User: This antibody Fv is designed against a MIP18 family-like domain-containing protein from a Chloroflexota bacterium. How does it sit?

Target: MTIDQNLGKVDEVMTALYDIFDPEIGMSIVDLDLIKNVEIGADGAPTEIKMVLTTPFCPWAGDLIQSVKQKTEDVVGPPVKVTLLADRWEPPPGLF

Starting design: VH: QVQLVESGGGLVQPGGSLRLSCAASGFDFEFWPMSWVRQAPGKGLEWVSAILGLSGITYYADSVKGRFTISRDNSKNTLYLQMNSLRAEDTAVYYCARISLLGPGAVGLDVWGQGTLVTVSS VL: QSALTQPASVSGSPGQSITISCTGTSSDVGGDSPVSWYQQHPGKAPKLMIYGNSNRASGVSNRFSGSKSGNTASLTISGLQAGDEADYYCSSFLSESFRFVFGTGTKVEIK

Here is the predicted structure of the unmutated complex.
Amino acid sequence: MTIDQNLGKVDEVMTALYDIFDPEIGMSIVDLDLIKNVEIGADGAPTEIKMVLTTPFCPWAGDLIQSVKQKTEDVVGPPVKVTLLADRWEPPPGLF
Amino acid sequence: QVQLVESGGGLVQPGGSLRLSCAASGFDFEFWPMSWVRQAPGKGLEWVSAILGLSGITYYADSVKGRFTISRDNSKNTLYLQMNSLRAEDTAVYYCARISLLGPGAVGLDVWGQGTLVTVSS
Amino acid sequence: QSALTQPASVSGSPGQSITISCTGTSSDVGGDSPVSWYQQHPGKAPKLMIYGNSNRASGVSNRFSGSKSGNTASLTISGLQAGDEADYYCSSFLSESFRFVFGTGTKVEIK
């Protein structure tokens, strides 16, 4: 897969993830800046999504992570790994 | 491949104690809220308790509050129910179940174990 | 919290349609608390059939449909088959207290 094909795949993944909404805030996880990195897998390596949660108290983290994984697999095929970063969420400027 | 397996049921006298376990596999257990649901012989389903994944916050039905303690060990992928001061009316099959947000506002119990029988009798 | 009210039994002939009611209050079924439905065969664990009032769980036949109006949710089974003989439970999730309320259960019989 060429560099141009990888950039297109990242855009496709981000577009698919745009349809996932934070269950408490009700906004796209992309607009909330929860998706921190997308690394398209090559040569047997999984595609990796790095993300944060709005709060560690959200009961729906498991469902959210599973949704991100499934949407990414629909675009790039398995395997996909979702990594939850320890960083605290910083709301985008002007969000509220 | 997602699986829940309960254990620890048995016969116990009124006033006694029992600890149930639920072994989870096939999903990232630590992120998922979990529930206990019971069913007395020949009766309907009754919600007992829930515990959140990350925060570990617990919730109880009024009928068990103060007597039952739900807990989890995320390093062992295991859910527990400590039952104290048992009464005859606690006799039931106890199920563990996974709590899922299946759509906007649409919470359900999407994975269930096979259940373990607790009998409280003199 | 009182259980949601269901009829004790509903019967139908093979190929017919039946409907199971689930009645609660404005604080559960009648509120913003979508209803789920569970099927339980004798000696088995419950299985999620319907969530969010009307969405079928993965692998559930389109013969099962759900709806809600006011304080009453309904499960309809069309094209009734012997394998549909089971107990059916509705449930409402109360997000403010993070608890479930189950219905009293309905036995479906094929005659």

Reply: All structures and outcomes here are a model's predictions, plausible but untested by experiment. Numbering is sequential along the target, heavy chain (HC) and light chain (LC).

The Fv covers the target's P56–W60 loop and the following helix. HC P33, I99, L101 and V107 and LC F98 surround target W60. CDR-H1 lies against the helix, and CDR-H2 follows the loop. This design is our first reference.

User: What do HC F31→I and HC L101→H do together?

Reply: Predicted affinity is much lower, and the model cannot place the antibody reliably. In the reference, F31 rests against target A61, I65 and L84, while L101 meets target P23, W60 and D63. Either substitution could disturb a largely nonpolar fit.

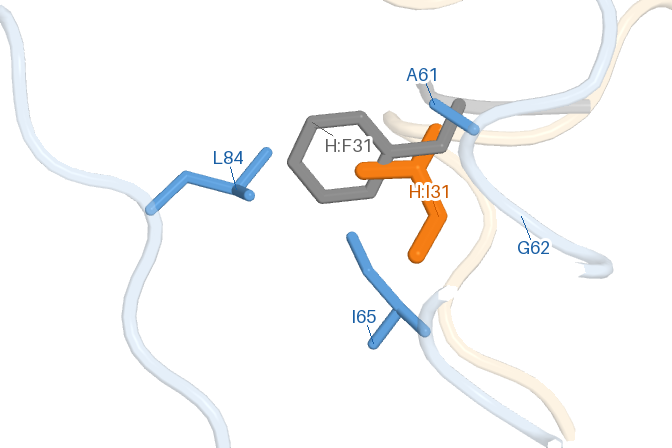
HC F31→I near target A61, G62, I65 and L84, with the old side chain gray, the new one orange and target residues blue. Dashes in these pictures mark polar contacts in a single prediction; the text goes by what most predictions agree on, which may be fewer bonds.

User: And HC W32→T?

Reply: It gives far lower predicted affinity and no dependable pose. W32 spans target G62, D63 and Q66. Glycine leaves the helix surface open to a broad ring, and threonine is probably too small to cover it.

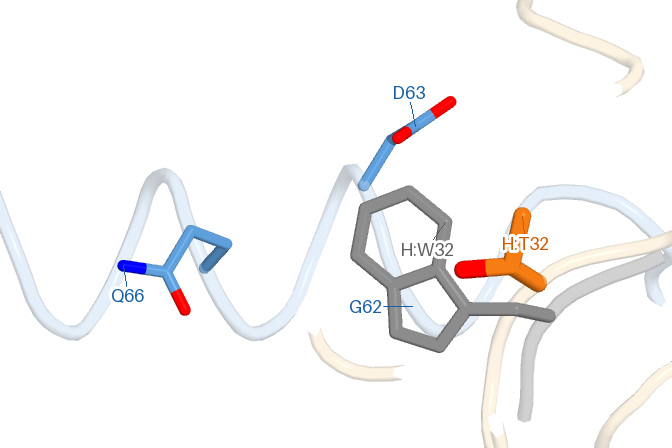
HC W32→T beside target G62, D63 and Q66.

User: How about HC F31→W with LC F98→E?

Reply: Predicted affinity falls sharply, leaving the pose uncertain. Tryptophan may crowd F31's site, and glutamate brings charge where F98 meets target P59 and W60. Their effects cannot be separated.

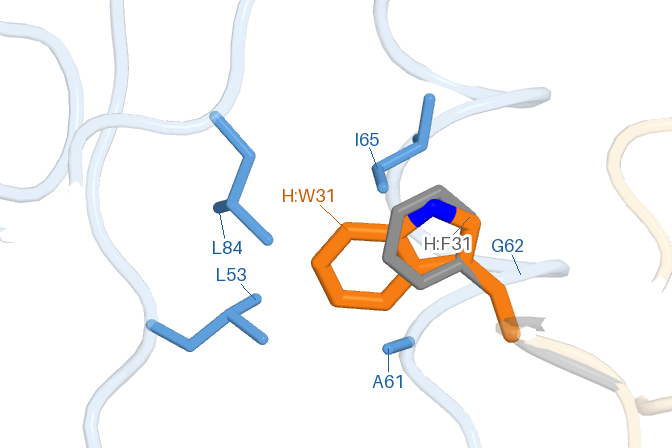
HC F31→W overlaid on the reference pose, near target A61, I65 and L84.

User: What about HC L54→I with LC F98→H?

Reply: This design's predicted affinity is much lower, with no reliable placement. Isoleucine shifts the branching of a side chain touching target P56, while histidine offers target P59 and W60 a smaller, more polar ring. Either could matter.

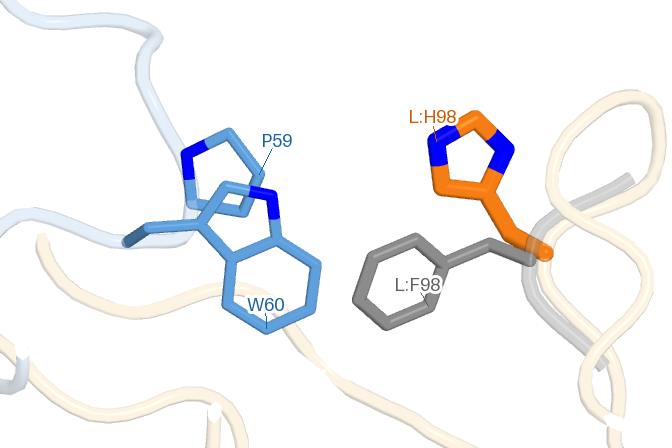
LC F98→H overlaid on the reference pose, beside target P59 and W60.

User: What does HC F31→S do alone?

Reply: Predicted affinity drops steeply, and the pose becomes doubtful. Serine could still make F31's backbone hydrogen bond to target G62, so the likely loss is the ring covering target A61, I65 and L84.

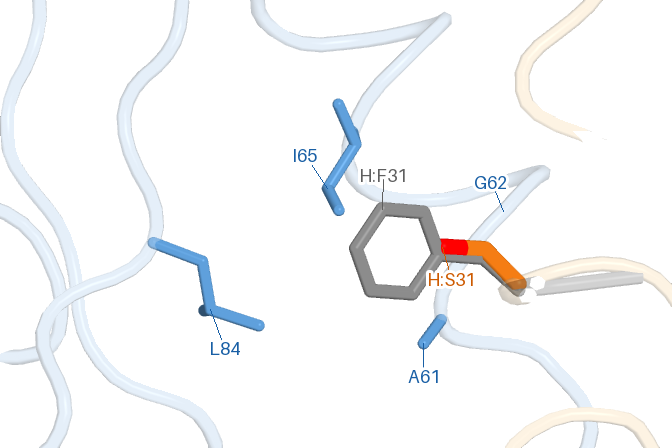
HC F31→S overlaid on the reference pose, near target A61, G62, I65 and L84.

User: And HC I99→K with HC S100→K?

Reply: The pair has far lower predicted affinity and no settled pose. I99 lies against target W60, and S100 only grazes W60 and D63. Although D63 is acidic, two long, charged side chains may be hard to accommodate here.

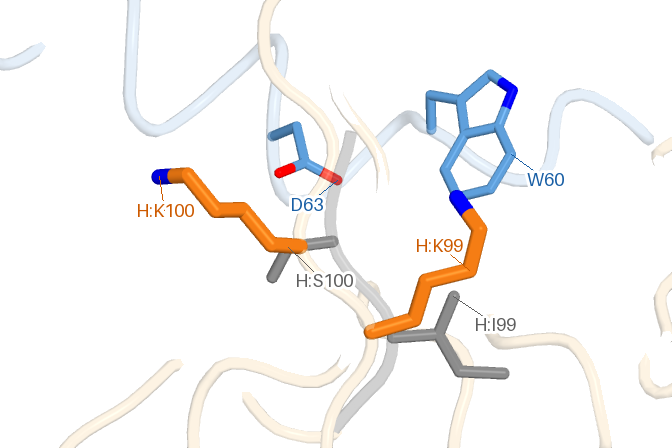
HC I99→K and S100→K overlaid on the reference pose, near target W60 and D63.

User: How do HC L52→F and HC S55→R fare?

Reply: Predicted affinity is much lower, and placement is uncertain. L52 touches target P59, and S55 touches target F57. Both replacements are bulkier, so either might crowd the loop.

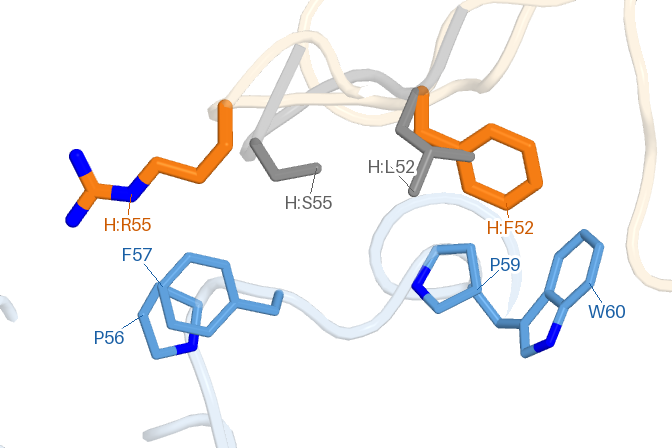
HC L52→F and S55→R overlaid on the reference pose, along target P56, F57, P59 and W60.

User: What about HC L54→S with LC F98→H?

Reply: Predicted affinity is far lower, without a trustworthy pose. Serine removes nonpolar bulk beside target P56. Both designs containing LC H98 fare poorly, which casts suspicion on the histidine without isolating it.

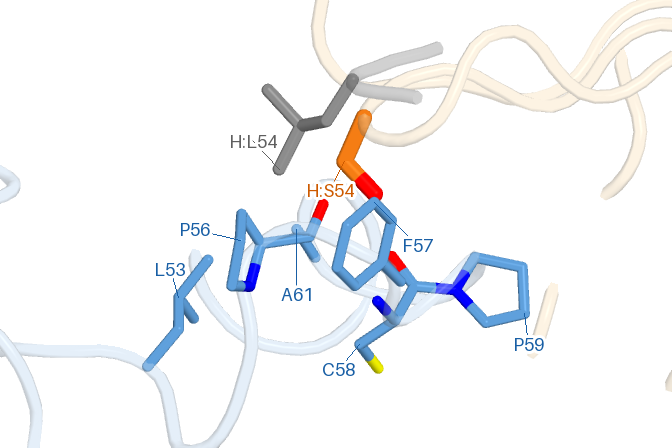
HC L54→S overlaid on the reference pose, near target L53, P56 and A61.

User: What does LC F98→V do alone?

Reply: It lowers predicted affinity greatly, and no clear pose emerges. Valine is nonpolar but probably too short to replace the ring against target P59 and W60.

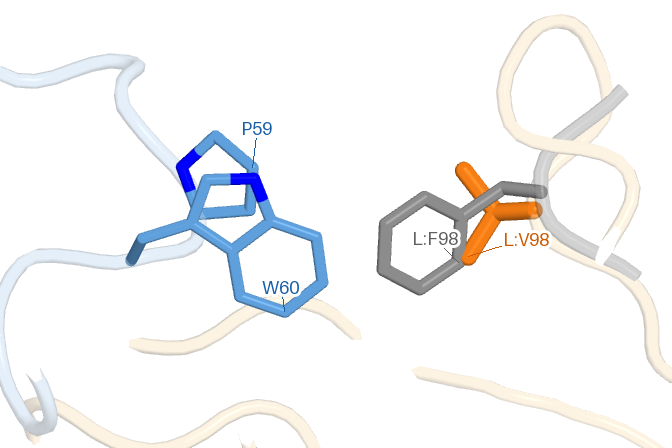
LC F98→V overlaid on the reference pose, beside target P59 and W60.

User: And LC F98→L?

Reply: Predicted affinity is again much lower, with the pose unresolved. Leucine is closer in size, which suggests that target P59 and W60 need phenylalanine's flat shape as well as its hydrophobicity.

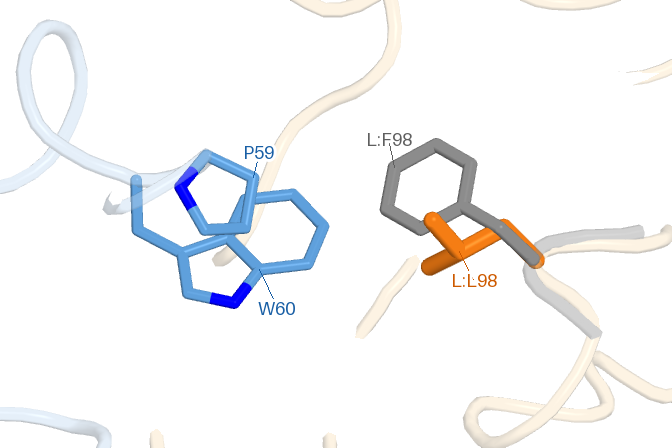
LC F98→L overlaid on the reference pose, beside target P59 and W60.

User: What happens with HC F31→D and HC W32→R?

Reply: Far lower predicted affinity results, with no convincing placement. Charges replace both rings lying against the target helix. Any attraction between arginine and target D63 apparently cannot compensate.

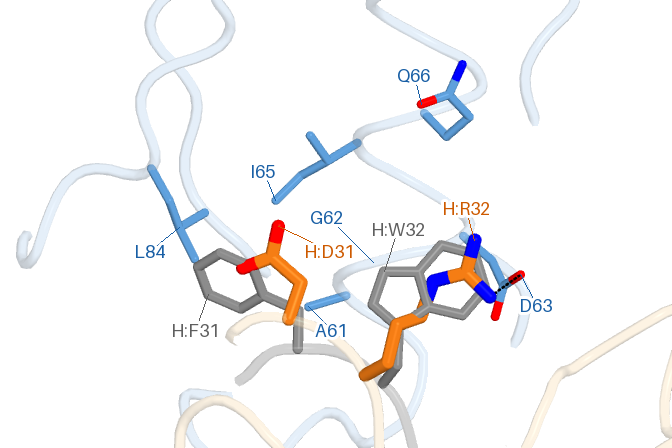
HC F31→D and W32→R near target A61, G62, D63, I65, Q66 and L84.

User: How about HC G103→A with LC S33→T?

Reply: Predicted affinity is higher, and this design becomes the reference. Neither position touches the target consistently, before or after, but HC S100 gains a hydrogen bond to target D63. Alanine might restrain CDR-H3, though the contacts do not show which substitution helps, or how.

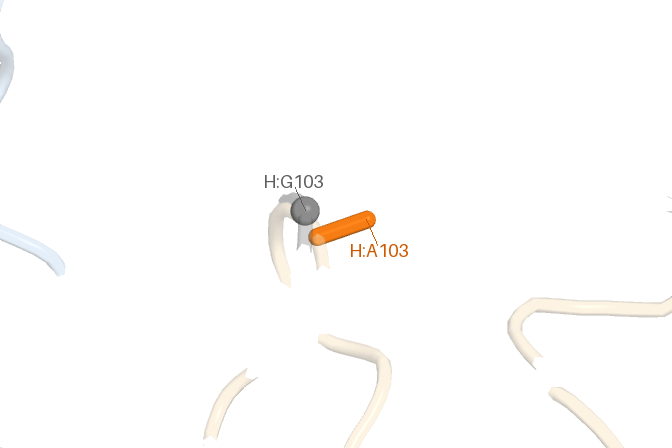
HC G103→A, with no target residue close enough to draw.

User: And HC P33→S?

Reply: Predicted affinity is much higher, so this substitution joins the previous two in the reference. Proline's contact with target W60 gives way to a hydrogen bond from serine to the backbone of target P59, which proline cannot donate. HC L54 also gains contacts with target A61 and L84, suggesting a better-seated interface.

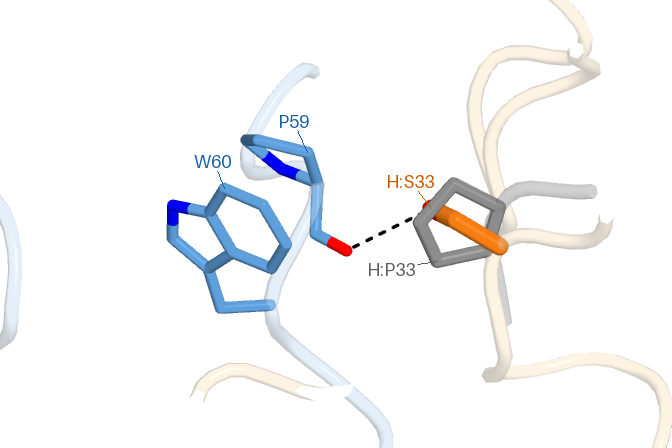
HC P33→S beside target P59 and W60.

User: What does LC F93→L do?

Reply: It makes predicted affinity much lower. In the reference, F93 sits against target W60, whereas leucine only brushes it. The larger ring seems necessary to reach the tryptophan.

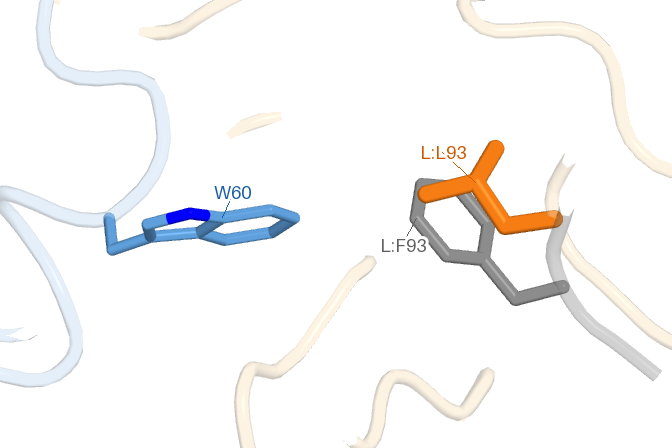
LC F93→L beside target W60.

User: What about HC S55→L with HC V107→K?

Reply: Predicted affinity is far lower, and the pose is unreliable. Leucine adds bulk beside target F57, and lysine puts charge where V107 meets target W60. Either could be responsible.

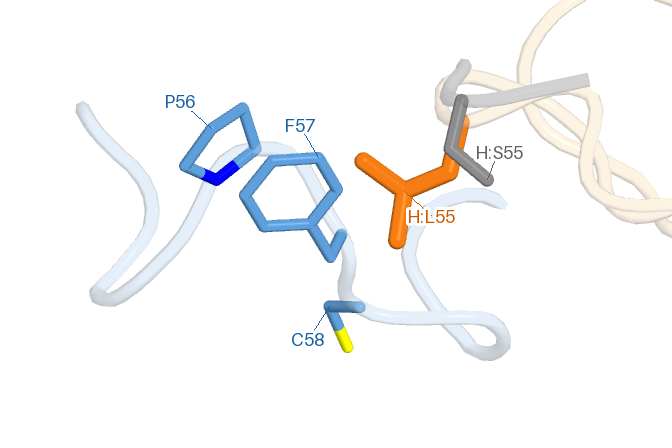
HC S55→L overlaid on the reference pose, near target P56, F57 and C58.

User: And HC L54→F?

Reply: Predicted affinity is lower, though less drastically. Leucine touches target A61 and L84; phenylalanine keeps L84 and reaches target L53 and P56, but loses A61. Leucine's shape may simply suit this hydrophobic patch better.

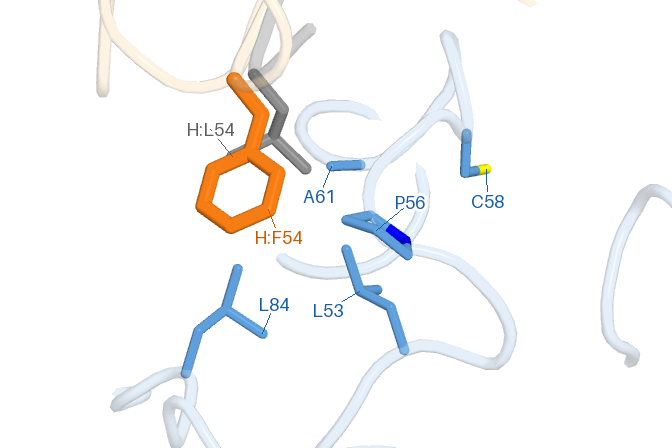
HC L54→F among target L53, P56, C58, A61 and L84.

User: How do HC R98→Y and LC F98→Y fare?

Reply: Together they give much lower predicted affinity. HC position 98 loses its faint contact with target Q66, and HC W32 also loses Q66. LC Y98 keeps target W60 but loses P59. Its added hydroxyl may fit poorly, although neither substitution is isolated.

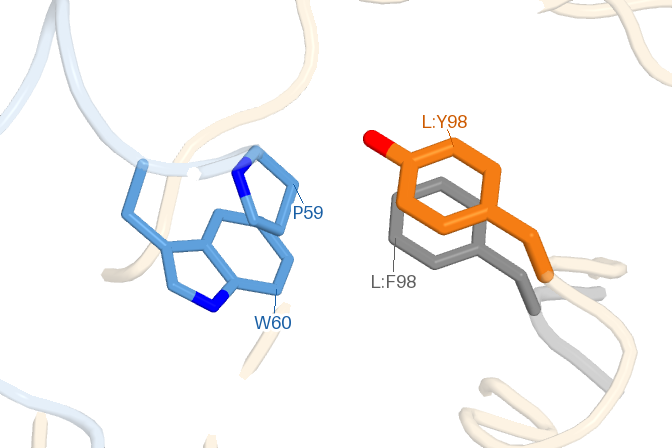
LC F98→Y beside target P59 and W60.

User: Which design is best overall, and what does this target want?

Reply: The best carries HC P33→S, HC G103→A and LC S33→T. Its predicted affinity is much higher than the starting design's, and its interface is modelled with confidence.

Final design: VH: QVQLVESGGGLVQPGGSLRLSCAASGFDFEFWSMSWVRQAPGKGLEWVSAILGLSGITYYADSVKGRFTISRDNSKNTLYLQMNSLRAEDTAVYYCARISLLAPGAVGLDVWGQGTLVTVSS VL: QSALTQPASVSGSPGQSITISCTGTSSDVGGDTPVSWYQQHPGKAPKLMIYGNSNRASGVSNRFSGSKSGNTASLTISGLQAGDEADYYCSSFLSESFRFVFGTGTKVEIK

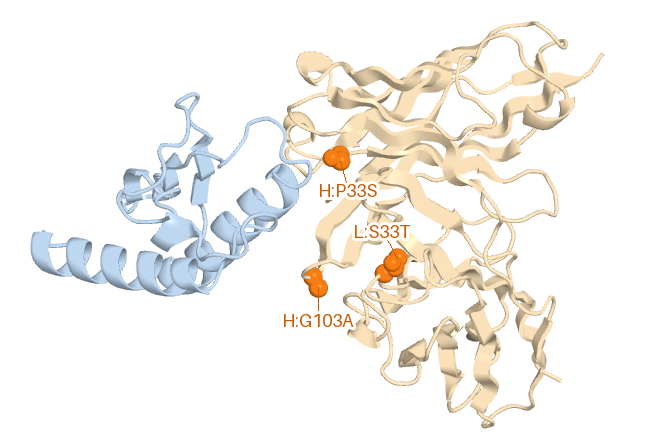
The final complex, with the target pale blue, the binder pale orange and side chains that differ from the start as orange spheres.

The predictions favor a nonpolar enclosure for target W60, formed by phenylalanines at LC 93 and 98 and aliphatic side chains at HC 99, 101 and 107. Along the helix they favor HC F31 and W32, with HC L54 against target A61 and L84. HC L52 and S55 line the loop, though neither is varied alone.

Polar groups suit places with a specific partner: HC S33 bonds to the backbone of target P59, and HC S100 and the HC L101 backbone bond to target D63. HC A103 and LC T33 are favored as a pair, without steady target contact.

The predictions argue against shrinking the aromatic contacts or enlarging HC L54 to phenylalanine. Charge around target W60 and extra bulk along the loop also look unfavorable, although that evidence comes only from paired substitutions.